Side-chain changes in an antibody Fv modelled against ribosomal protein bS6

The surface covered by this antibody Fv was a beta-sheet face of bS6, a protein of the bacterial small ribosomal subunit. It combined aliphatic and aromatic side chains with charged ones, and ran into a short loop and an acidic C-terminal tail. All structures and binding outcomes here were computed, and none was measured in an experiment.

Target sequence: MKAYEVLYIVKPTLDDEAREAVLDSIKNIITEAKGEVGEIDVWGSRKLAYPIEKFRDGVYTLVNFKADVEFPKELDRRLKISEDVIRHVIVAQEEN

Starting Fv: VH: EVQLVQSGAEVKKPGSSVKVSCKASGGTYSIYIISWVRQAPGQGLEWMGGILVNIGEPNYAQKFQGRVTITADESTSTAYMELSSLRSEDTAVYYCARARVRKYSLEIYSWGQGTLVTVSS VL: NFMLTQPHSVSESPGKTVTISCTRSSGSIEEYSMYWYQQRPGSAPTTVIYRNDKRPSGVPDRFSGSIDSSSNSASLTISGLKTEDEADYYCQSSDDDNFTGVFGGGTKLTVL

This is the structural model for those sequences.
């Protein structure tokens, strides 16, 4: 298994319960794929460099995880269709 | 290992602007912060600001707010720092530094070689 | 807003142990990670301690970091001091505003 990070941004209009549900969904996607969820950092609301889907702010969350090399493609696919995630990026922790 | 290569030394007149570049090489696609830290001759390190290259808005130290602009071009793996209205006390070595994204911290793991900017009449 | 205060200079003989302090003026040191950088003359800084007490690969185990909540301070300790350790050392921390870096004033270590 390899180490990864996902940084995702959710709509600023979500309440705490809705934001927790998004995080729980991401954790479940990882564990269903037999990955391991690591540290989770919730940064709170921050101003976007450019508006995304008319939002000028978003709530940033960084999730560290370990998974098989094929899994990040599936996480990417699931986050792209999420109604509440307005942007995300997934990267490997390893240097080439 | 990611290497940060900065543009060359510059000599500037008071009142002008300077734009220093910081290009990453040898790395992989990643989430990271580029911070700019300067050091006047014989002085300590002074944080100027930074940017989350992939996402987010730059953040500037209060002292430099209004004079500094930090930008990034993700397609070329290059970040830029522009400092305007230069004064003689802006003479310093300007470093870029690459940091991991962490809550409540700036975790620098790579430094550029530094760019000497000399402001003289 | 906060400041990090370091002694201006310290000196010690080869083979001995030196400790460099870094006191945080506000906010609990337990909540915000402390970082330490070494800068040799004419060179860019390099990280010697991250997240209070961890060493990057390649940093000798004679470098150690610690924090003390009662004094709201961090310490960089260098045992078995070598002449190559002669450098400036900076502590650095943040607050609730991510991406913010606040450096201490720096400590010049002289190895006599």
């Amino acid at each position: 298994m390899k180490a990864y990070e996902v940084l995702y941004i959710v709509k600023p209009t979500l309440d705490d319960e809705a934001r927790e549900a998004v995080l729980d969904s991401i954790k479940n996607i990882i564990t269903e794929a037999k990955g391991e969820v690591g540290e989770i950092d919730v940064w709170g609301s921050r101003k976007l460099a450019y508006p995304i889907e008319k939002f000028r702010d978003g709530v940033y969350t960084l999730v560290n995880f370990k998974a098989d090399v094929e899994f990040p493609k599936e996480l990417d696919r699931r986050l792209k269709i999420s109604e509440d995630v307005i942007r995300h990026v997934i990267v490997a922790q390893e240097e080439n | 290992e990611v290497q940060l290569v900065q543009s060359g030394a510059e000599v500037k007149k008071p009142g002008s602007s300077v734009k220093v570049s910081c290009k990453a090489s040898g790395g992989t696609y990643s989430i990271y912060i580029i911070s700019w830290v300067r050091q006047a001759p014989g002085q300590g390190l002074e944080w100027m600001g930074g940017i989350l290259v992939n996402i987010g808005e730059p953040n500037y130290a209060q002292k430099f707010q209004g004079r500094v602009t930090i930008t990034a071009d993700e397609s070329t793996s290059t970040a830029y720092m522009e400092l305007s209205s230069l004064r003689s006390e802006d003479t310093a070595v300007y470093y870029c530094a690459r940091a991991r994204v962490r809550k409540y911290s700036l975790e620098i793991y790579s430094w550029g070689q530094g760019t000497l900017v000399t402001v003289s009449s | 807003n906060f400041m990090l205060t370091q002694p201006h200079s310290v000196s010690e003989s080869p083979g001995k142990t030196v400790t460099i302090s870094c006191t945080r003026s506000s906010g609990s040191i337990e909540e915000y990670s402390m970082y330490w950088y070494q800068q040799r003359p004419g060179s860019a800084p390099t990280t010697v301690i991250y997240r209070n007490d961890k060493r990057p690969s390649g940093v000798p185990d004679r470098f150690s970091g610690s924090i003390d909540s009662s004094s709201n301070s961090a310490s960089l300790t260098i045992s078995g001091l070598k002449t190559e350790d002669e450098a400036d050392y900076y502590c650095q921390s943040s607050d609730d505003d991510n991406f913010t870096g606040v450096f201490g004033g720096g400590t010049k270590l002289t190895v006599l």

Binder residues are marked HC for heavy chain or LC for light chain, and unmarked residues belong to the target. Numbering is sequential along each chain and follows no antibody scheme. Each variant was built from and compared with the baseline, the best design up to that point.

In the starting model, HC Ile31 of CDR-H1 lay against Leu7, Val89 and Val91, and HC Ile55 of CDR-H2 against Ile9, Arg87 and Val89. HC Leu52, HC Val101, HC Lys103 and LC Phe99 gathered around Trp43, while LC Asp97 formed a salt bridge with Arg46.

Glutamine in place of LC Asn98 left the ranking about the same. This CDR-L3 asparagine had only grazed Trp43 and Arg46, and the longer amide merely brushed Arg46, so there was apparently little to gain or lose. The starting design remained the baseline.

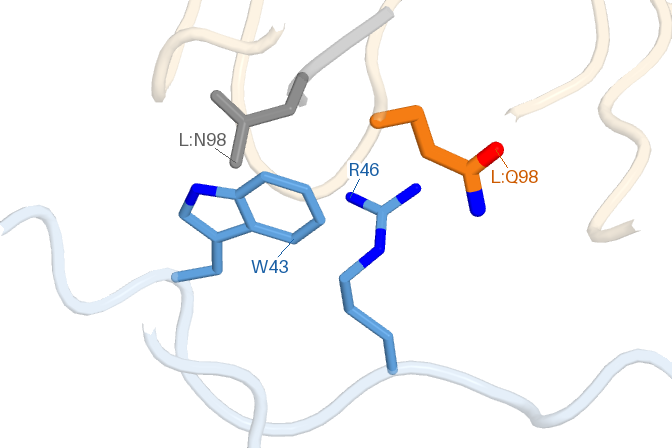
Glutamine in place of LC Asn98 beside Trp43 and Arg46, with the old side chain gray, the new one orange and target residues blue. Only one of the repeated predictions is pictured each time, with dashes for its possible hydrogen bonds; only those that persist from model to model count as bonds in the text.

With proline in place of HC Ile33, predicted affinity was lower, and the change was dropped. The isoleucine had no consistent contact with the target, and the variant could not be placed reliably, so contacts do not explain the result. Proline restricts the backbone and lacks an amide hydrogen, which may have disturbed CDR-H1.

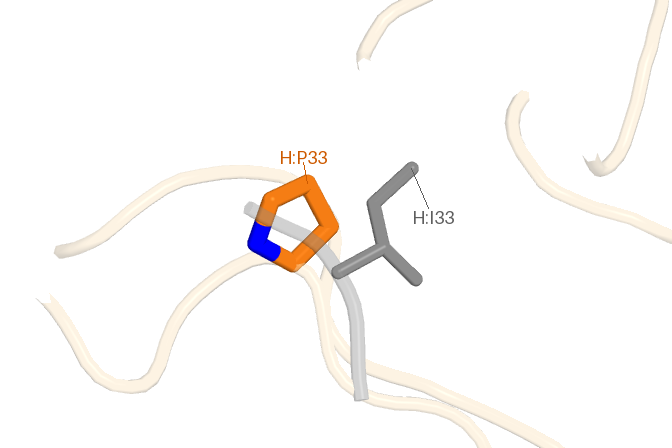
Proline in place of HC Ile33, with the variant superimposed on the earlier pose.

Lysine in place of HC Tyr29, together with histidine in place of HC Arg102, ranked much higher and became the baseline. The tyrosine had made no lasting contact, whereas the lysine formed a backbone-to-backbone hydrogen bond with Glu94. In CDR-H3, the arginine had skimmed Glu5 and Asp41, and the histidine was similarly peripheral at Glu39 and Asp41. The binder shifted, the backbones of HC Gly26 and HC Gly27 bonded to Asn96, and HC Ile31 reached Trp43. Closer pairing of CDR-H1 with the tail is a plausible reason for the gain, though this variant could not separate the two changes.

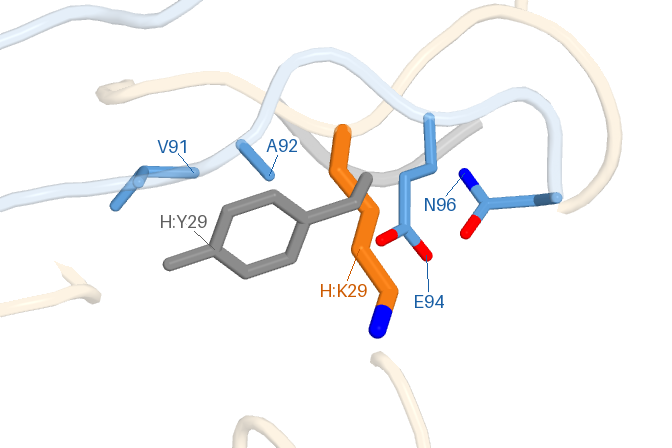
Lysine in place of HC Tyr29 near Val91, Ala92, Glu94 and Asn96, with the old binder superimposed on the new pose.

Leucine in place of HC Ile55 gave higher predicted affinity and was carried forward. Both isomers rested against Arg87 and Val89, but the leucine also hydrogen-bonded to Arg87 through its backbone, and HC Glu57 gained a salt bridge to the same arginine. Moving the side-chain branch away from the backbone may have let CDR-H2 settle into these polar contacts while keeping its hydrophobic ones.

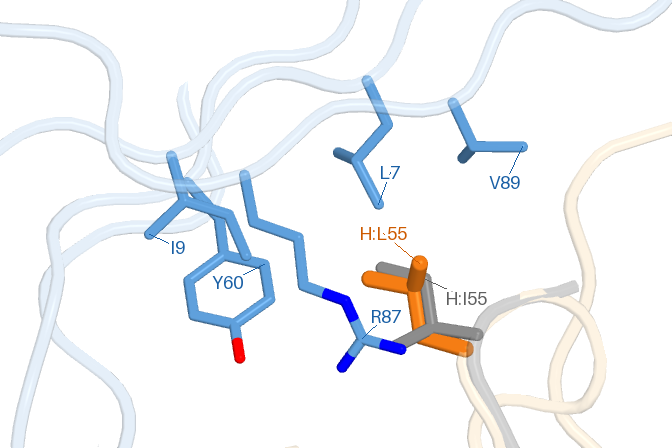
Leucine in place of HC Ile55, with Leu7, Ile9, Tyr60, Arg87 and Val89.

A variant with arginine in place of HC Ser30 and alanine in place of HC Ile31 ranked much lower and was set aside. Where the serine had hardly met Glu5 and Val91, the arginine made a salt bridge with Glu5, hydrogen-bonded to Asn64 and lay against Gln93. The alanine kept a backbone bond to Glu5 but lost the isoleucine's packing with Glu5, Leu7, Trp43, Leu62 and Val91. The tail bonds from HC Gly26 and HC Lys29 also disappeared. The new polar contacts apparently could not repay these losses, although neither change can be blamed alone.

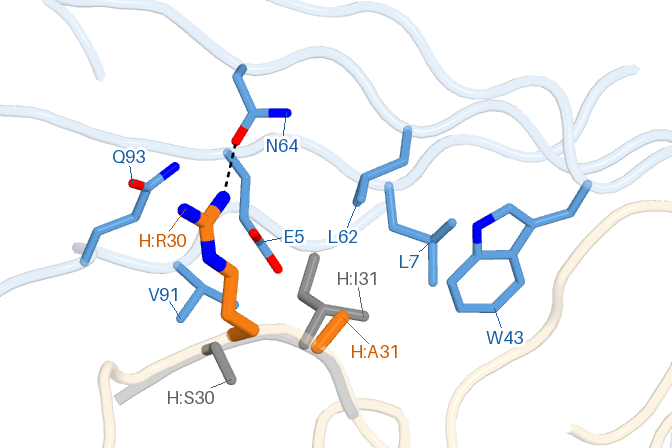
Arginine in place of HC Ser30 and alanine in place of HC Ile31, among Glu5, Leu7, Trp43, Leu62, Asn64, Val91 and Gln93.

Putting glutamate in place of HC Gly26 lowered predicted affinity, so glycine stayed. Its backbone had bonded to Asn96, while the glutamate found no stable partner, and the bonds from HC Gly27 to Asn96 and HC Lys29 to Glu94 went too. The loop may need glycine's conformational freedom, or the acidic tail may have repelled the added negative charge.

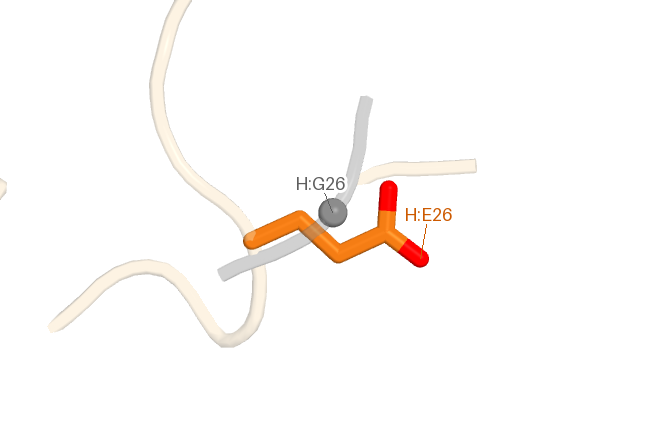
Glutamate in place of HC Gly26, with no target residue near enough to draw.

Isoleucine in place of HC Leu52 ranked lower and was not kept. The leucine had contacted Leu7, Trp43 and Tyr60; the isoleucine held both aromatics but exchanged Leu7 for Arg46. Contacts also appeared between HC Lys29 and Val91, HC Ile33 and Trp43, and the HC Glu57 backbone and Arg46. These gains leave the decline without a clear explanation, though branching next to the backbone may fit this site poorly.

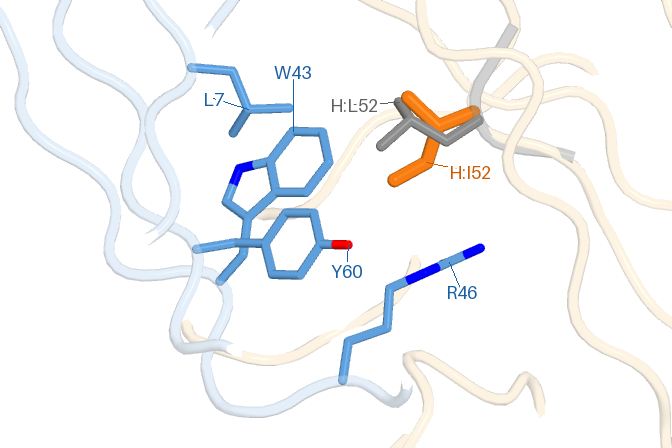
Isoleucine in place of HC Leu52, with Leu7, Trp43, Arg46 and Tyr60.

For threonine in place of HC Leu52, predicted affinity was also lower, and leucine remained. Of the leucine's partners, the smaller, more polar threonine retained only Trp43, while HC Leu55 picked up Leu7. Both replacements were beta-branched and lost Leu7, suggesting that leucine's shape and reach suited this hydrophobic patch.

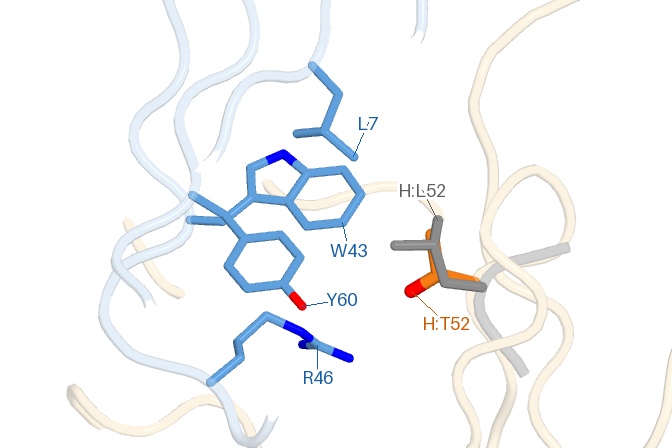
Threonine in place of HC Leu52, beside Leu7, Trp43, Arg46 and Tyr60.

Glutamine in place of HC Asn54 made little difference to the ranking, and the baseline stood. Either amide side chain leaned on Val89. Backbone hydrogen bonds appeared from HC Gly27 to Asn96 and from HC Lys103 to Asp41, a reminder that extra bonds in a model need not improve its standing.

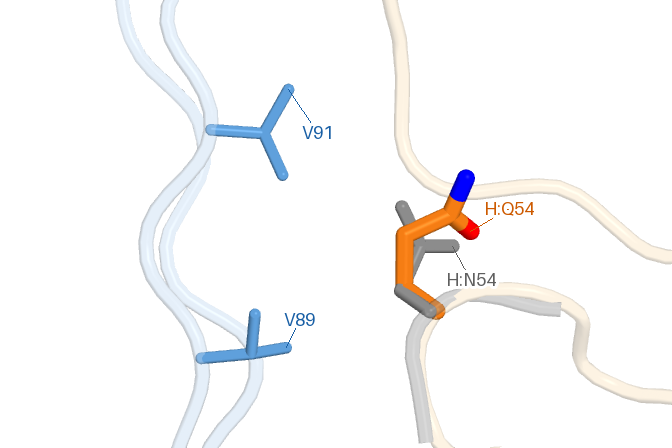
Glutamine in place of HC Asn54, next to Val89 and Val91.

With glycine in place of HC Tyr104, the design ranked higher and became the baseline. The tyrosine had covered Val42, Trp43 and Gly44. Glycine gave that up and made a backbone hydrogen bond to Arg46, while the HC Lys103 backbone gained one to Asp41. Removing the ring probably gave the CDR-H3 main chain room or flexibility to approach this strand.

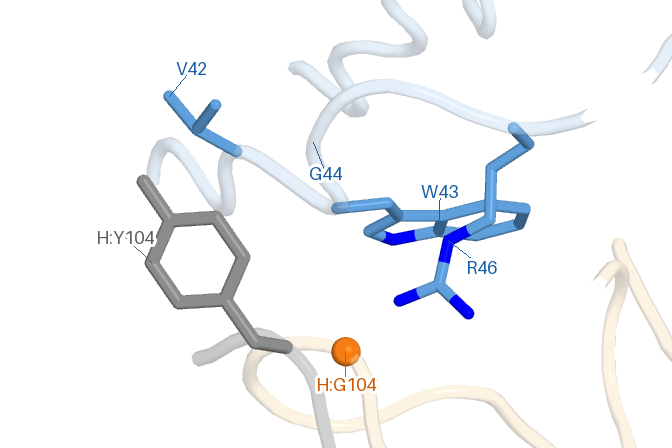
Glycine in place of HC Tyr104, with Val42, Trp43, Gly44 and Arg46.

Combining tyrosine in place of HC Lys29 with asparagine in place of HC Lys103 gave lower predicted affinity, and neither was kept. The tyrosine sat against Val91 but lacked the lysine's backbone bond with Glu94. The asparagine preserved the backbone bond to Asp41, while LC Asn98 lost its hydrogen bond to the Lys47 backbone. Of the two sites, the contacts pointed more toward HC position 29.

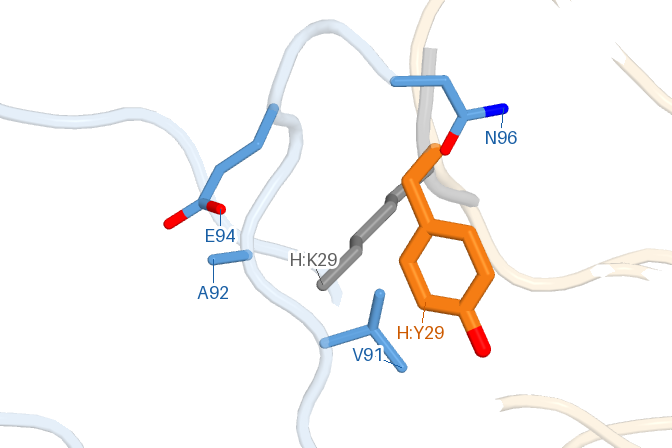
Tyrosine in place of HC Lys29, near Val91, Ala92, Glu94 and Asn96.

Asparagine in place of HC His102 ranked about level with the baseline, which was retained. Both residues made only glancing contact with Asp41, so the histidine ring seemed to offer nothing specific.

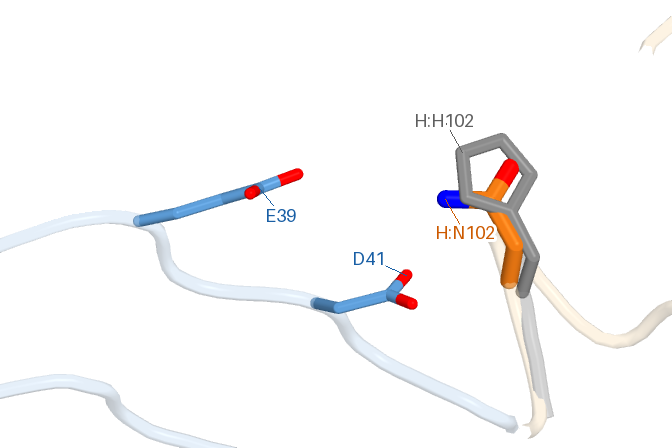
Asparagine in place of HC His102, beside Glu39 and Asp41.

Tyrosine in place of HC Gly104, paired with proline in place of LC Asn98, ranked lower and was discarded. Both new side chains met Trp43, but the glycine's bond to Arg46 and the asparagine's bond to the Lys47 backbone were gone. HC Asn54 also left Val89, and HC Leu55 lost its bond to Arg87. This agreed with the earlier preference for glycine, although the proline may have contributed.

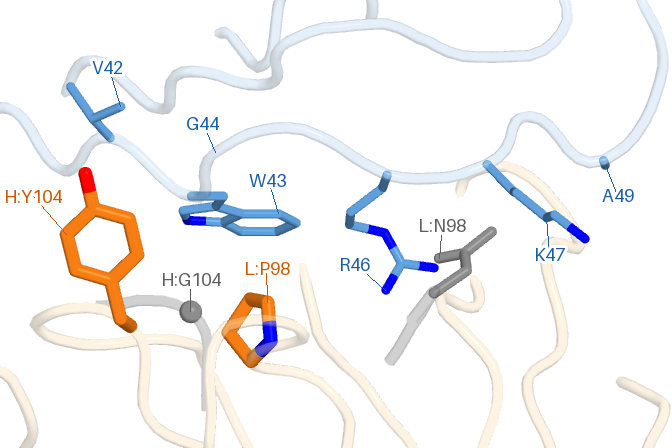
Tyrosine in place of HC Gly104 and proline in place of LC Asn98, with Val42, Trp43, Gly44, Arg46, Lys47 and Ala49.

With glycine in place of HC Asn54 and isoleucine in place of HC Val101, predicted affinity was far lower, and the baseline held. Glycine kept only a trace of the asparagine's contact with Val89, isoleucine met Trp43 as valine had, and LC Asn98 lost its bond to Lys47. A looser CDR-H2 or crowding at Trp43 could be responsible, but these modest contact differences do not fully explain so large a drop.

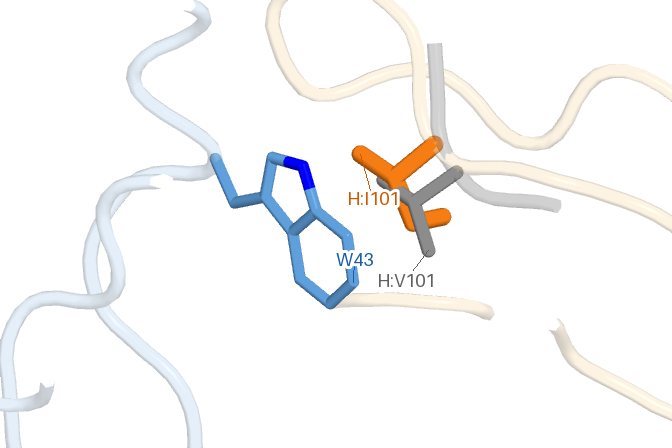
Isoleucine in place of HC Val101, next to Trp43.

The variant carrying proline in place of HC Glu57 and methionine in place of HC Gly104 ranked lower and was not adopted. The glutamate had lain against Ala49 and Tyr60, hydrogen-bonded to Tyr60 and paired with the charge of Arg87; proline simply rested on Lys47. Methionine traded the glycine's Arg46 bond for a backbone bond to Asp41 and contact with Trp43. As the binder moved, HC Ile31 gained Val89, HC Leu55 gained Leu7 and HC Asn54 bonded to Arg87, but HC Gly26, HC Gly27 and HC Thr28 lost contacts with the tail. The losses presumably outweighed the gains, with each change's share unresolved.

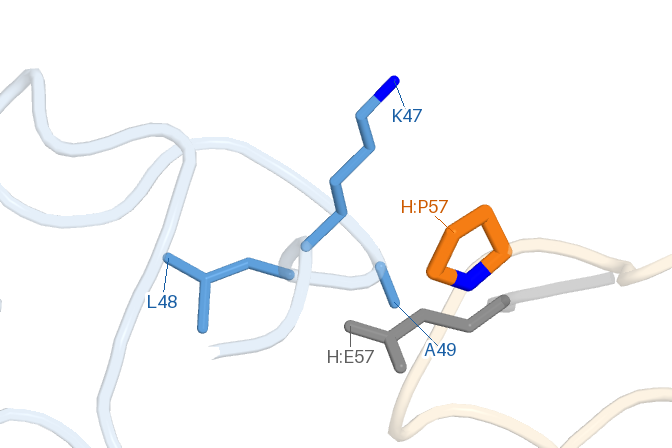
Proline in place of HC Glu57 near Lys47, Leu48 and Ala49, with the old binder superimposed on the new pose.

On its own, asparagine in place of HC Lys103 left predicted affinity essentially unchanged, and lysine stayed. Both bonded to Asp41 through the backbone, which requires no positive side chain. This suggests that the earlier decline, when the same change accompanied HC Tyr29, came mainly from the tyrosine.

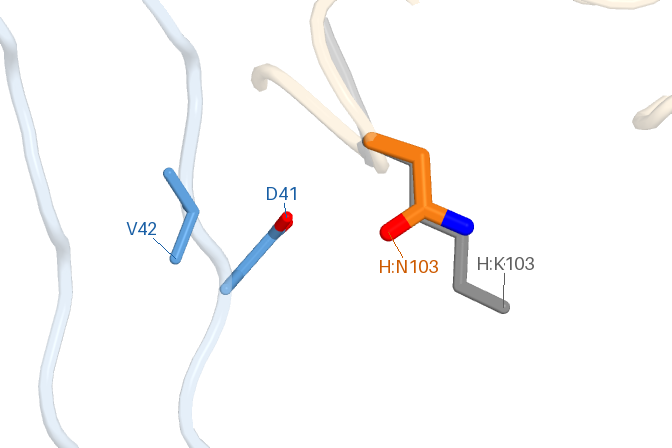
Asparagine in place of HC Lys103, with Asp41 and Val42.

Valine in place of HC Ile31 ranked about equally and was not carried forward. It preserved the backbone bond to Glu5 and the packing with Glu5, Leu7, Leu62 and Val91, and added Trp43, while HC Leu52 regained Leu7. A slightly smaller branched hydrophobe seemed sufficient to cover this patch.

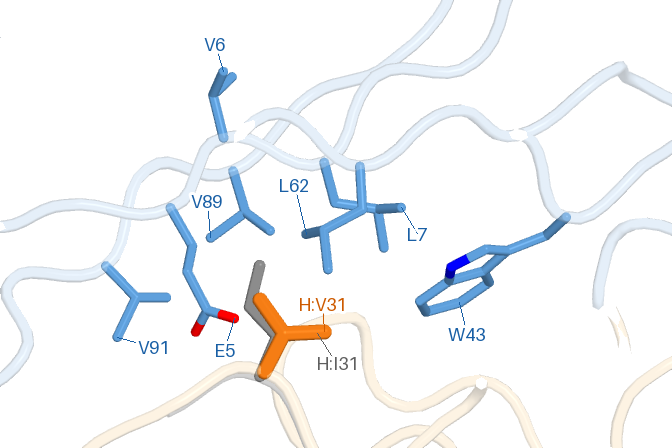
Valine in place of HC Ile31, among Glu5, Val6, Leu7, Trp43, Leu62, Val89 and Val91.

The best design overall carried HC Lys29, HC Leu55, HC His102 and HC Gly104. It ranked far higher than the start, and its interface was predicted with confidence.

Final Fv: VH: EVQLVQSGAEVKKPGSSVKVSCKASGGTKSIYIISWVRQAPGQGLEWMGGILVNLGEPNYAQKFQGRVTITADESTSTAYMELSSLRSEDTAVYYCARARVHKGSLEIYSWGQGTLVTVSS VL: NFMLTQPHSVSESPGKTVTISCTRSSGSIEEYSMYWYQQRPGSAPTTVIYRNDKRPSGVPDRFSGSIDSSSNSASLTISGLKTEDEADYYCQSSDDDNFTGVFGGGTKLTVL

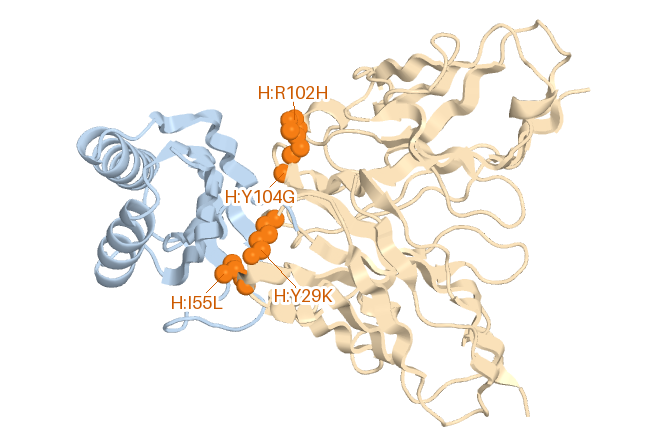
The whole final complex, with the target pale blue, the binder pale orange and side chains that differ from the start as orange spheres.

Taken together, the predictions favored hydrophobic cover of the sheet, bordered by backbone hydrogen bonds. That meant isoleucine or valine at HC position 31 over Leu7, Leu62 and Val91, and leucine at HC positions 52 and 55, facing Trp43 and the Arg87 and Val89 pair respectively. HC Val101 and LC Phe99 also flanked Trp43, either amide served at HC position 54, and the acidic HC Glu57 engaged Tyr60 and Arg87.

Around that core, the models favored glycine at HC position 26 and lysine at HC position 29, with the CDR-H1 backbone running along the tail. They also favored glycine at HC position 104, whose backbone joined those of LC Asp95 and LC Asp97 in bonding to Arg46. Asparagine was tolerated at HC positions 102 and 103, as was glutamine at LC position 98. The predictions argued against HC Glu26, HC Tyr29, HC Pro33, HC Tyr104 and beta-branched residues at HC position 52, and most strongly against the combinations of HC Arg30 with HC Ala31 and HC Gly54 with HC Ile101.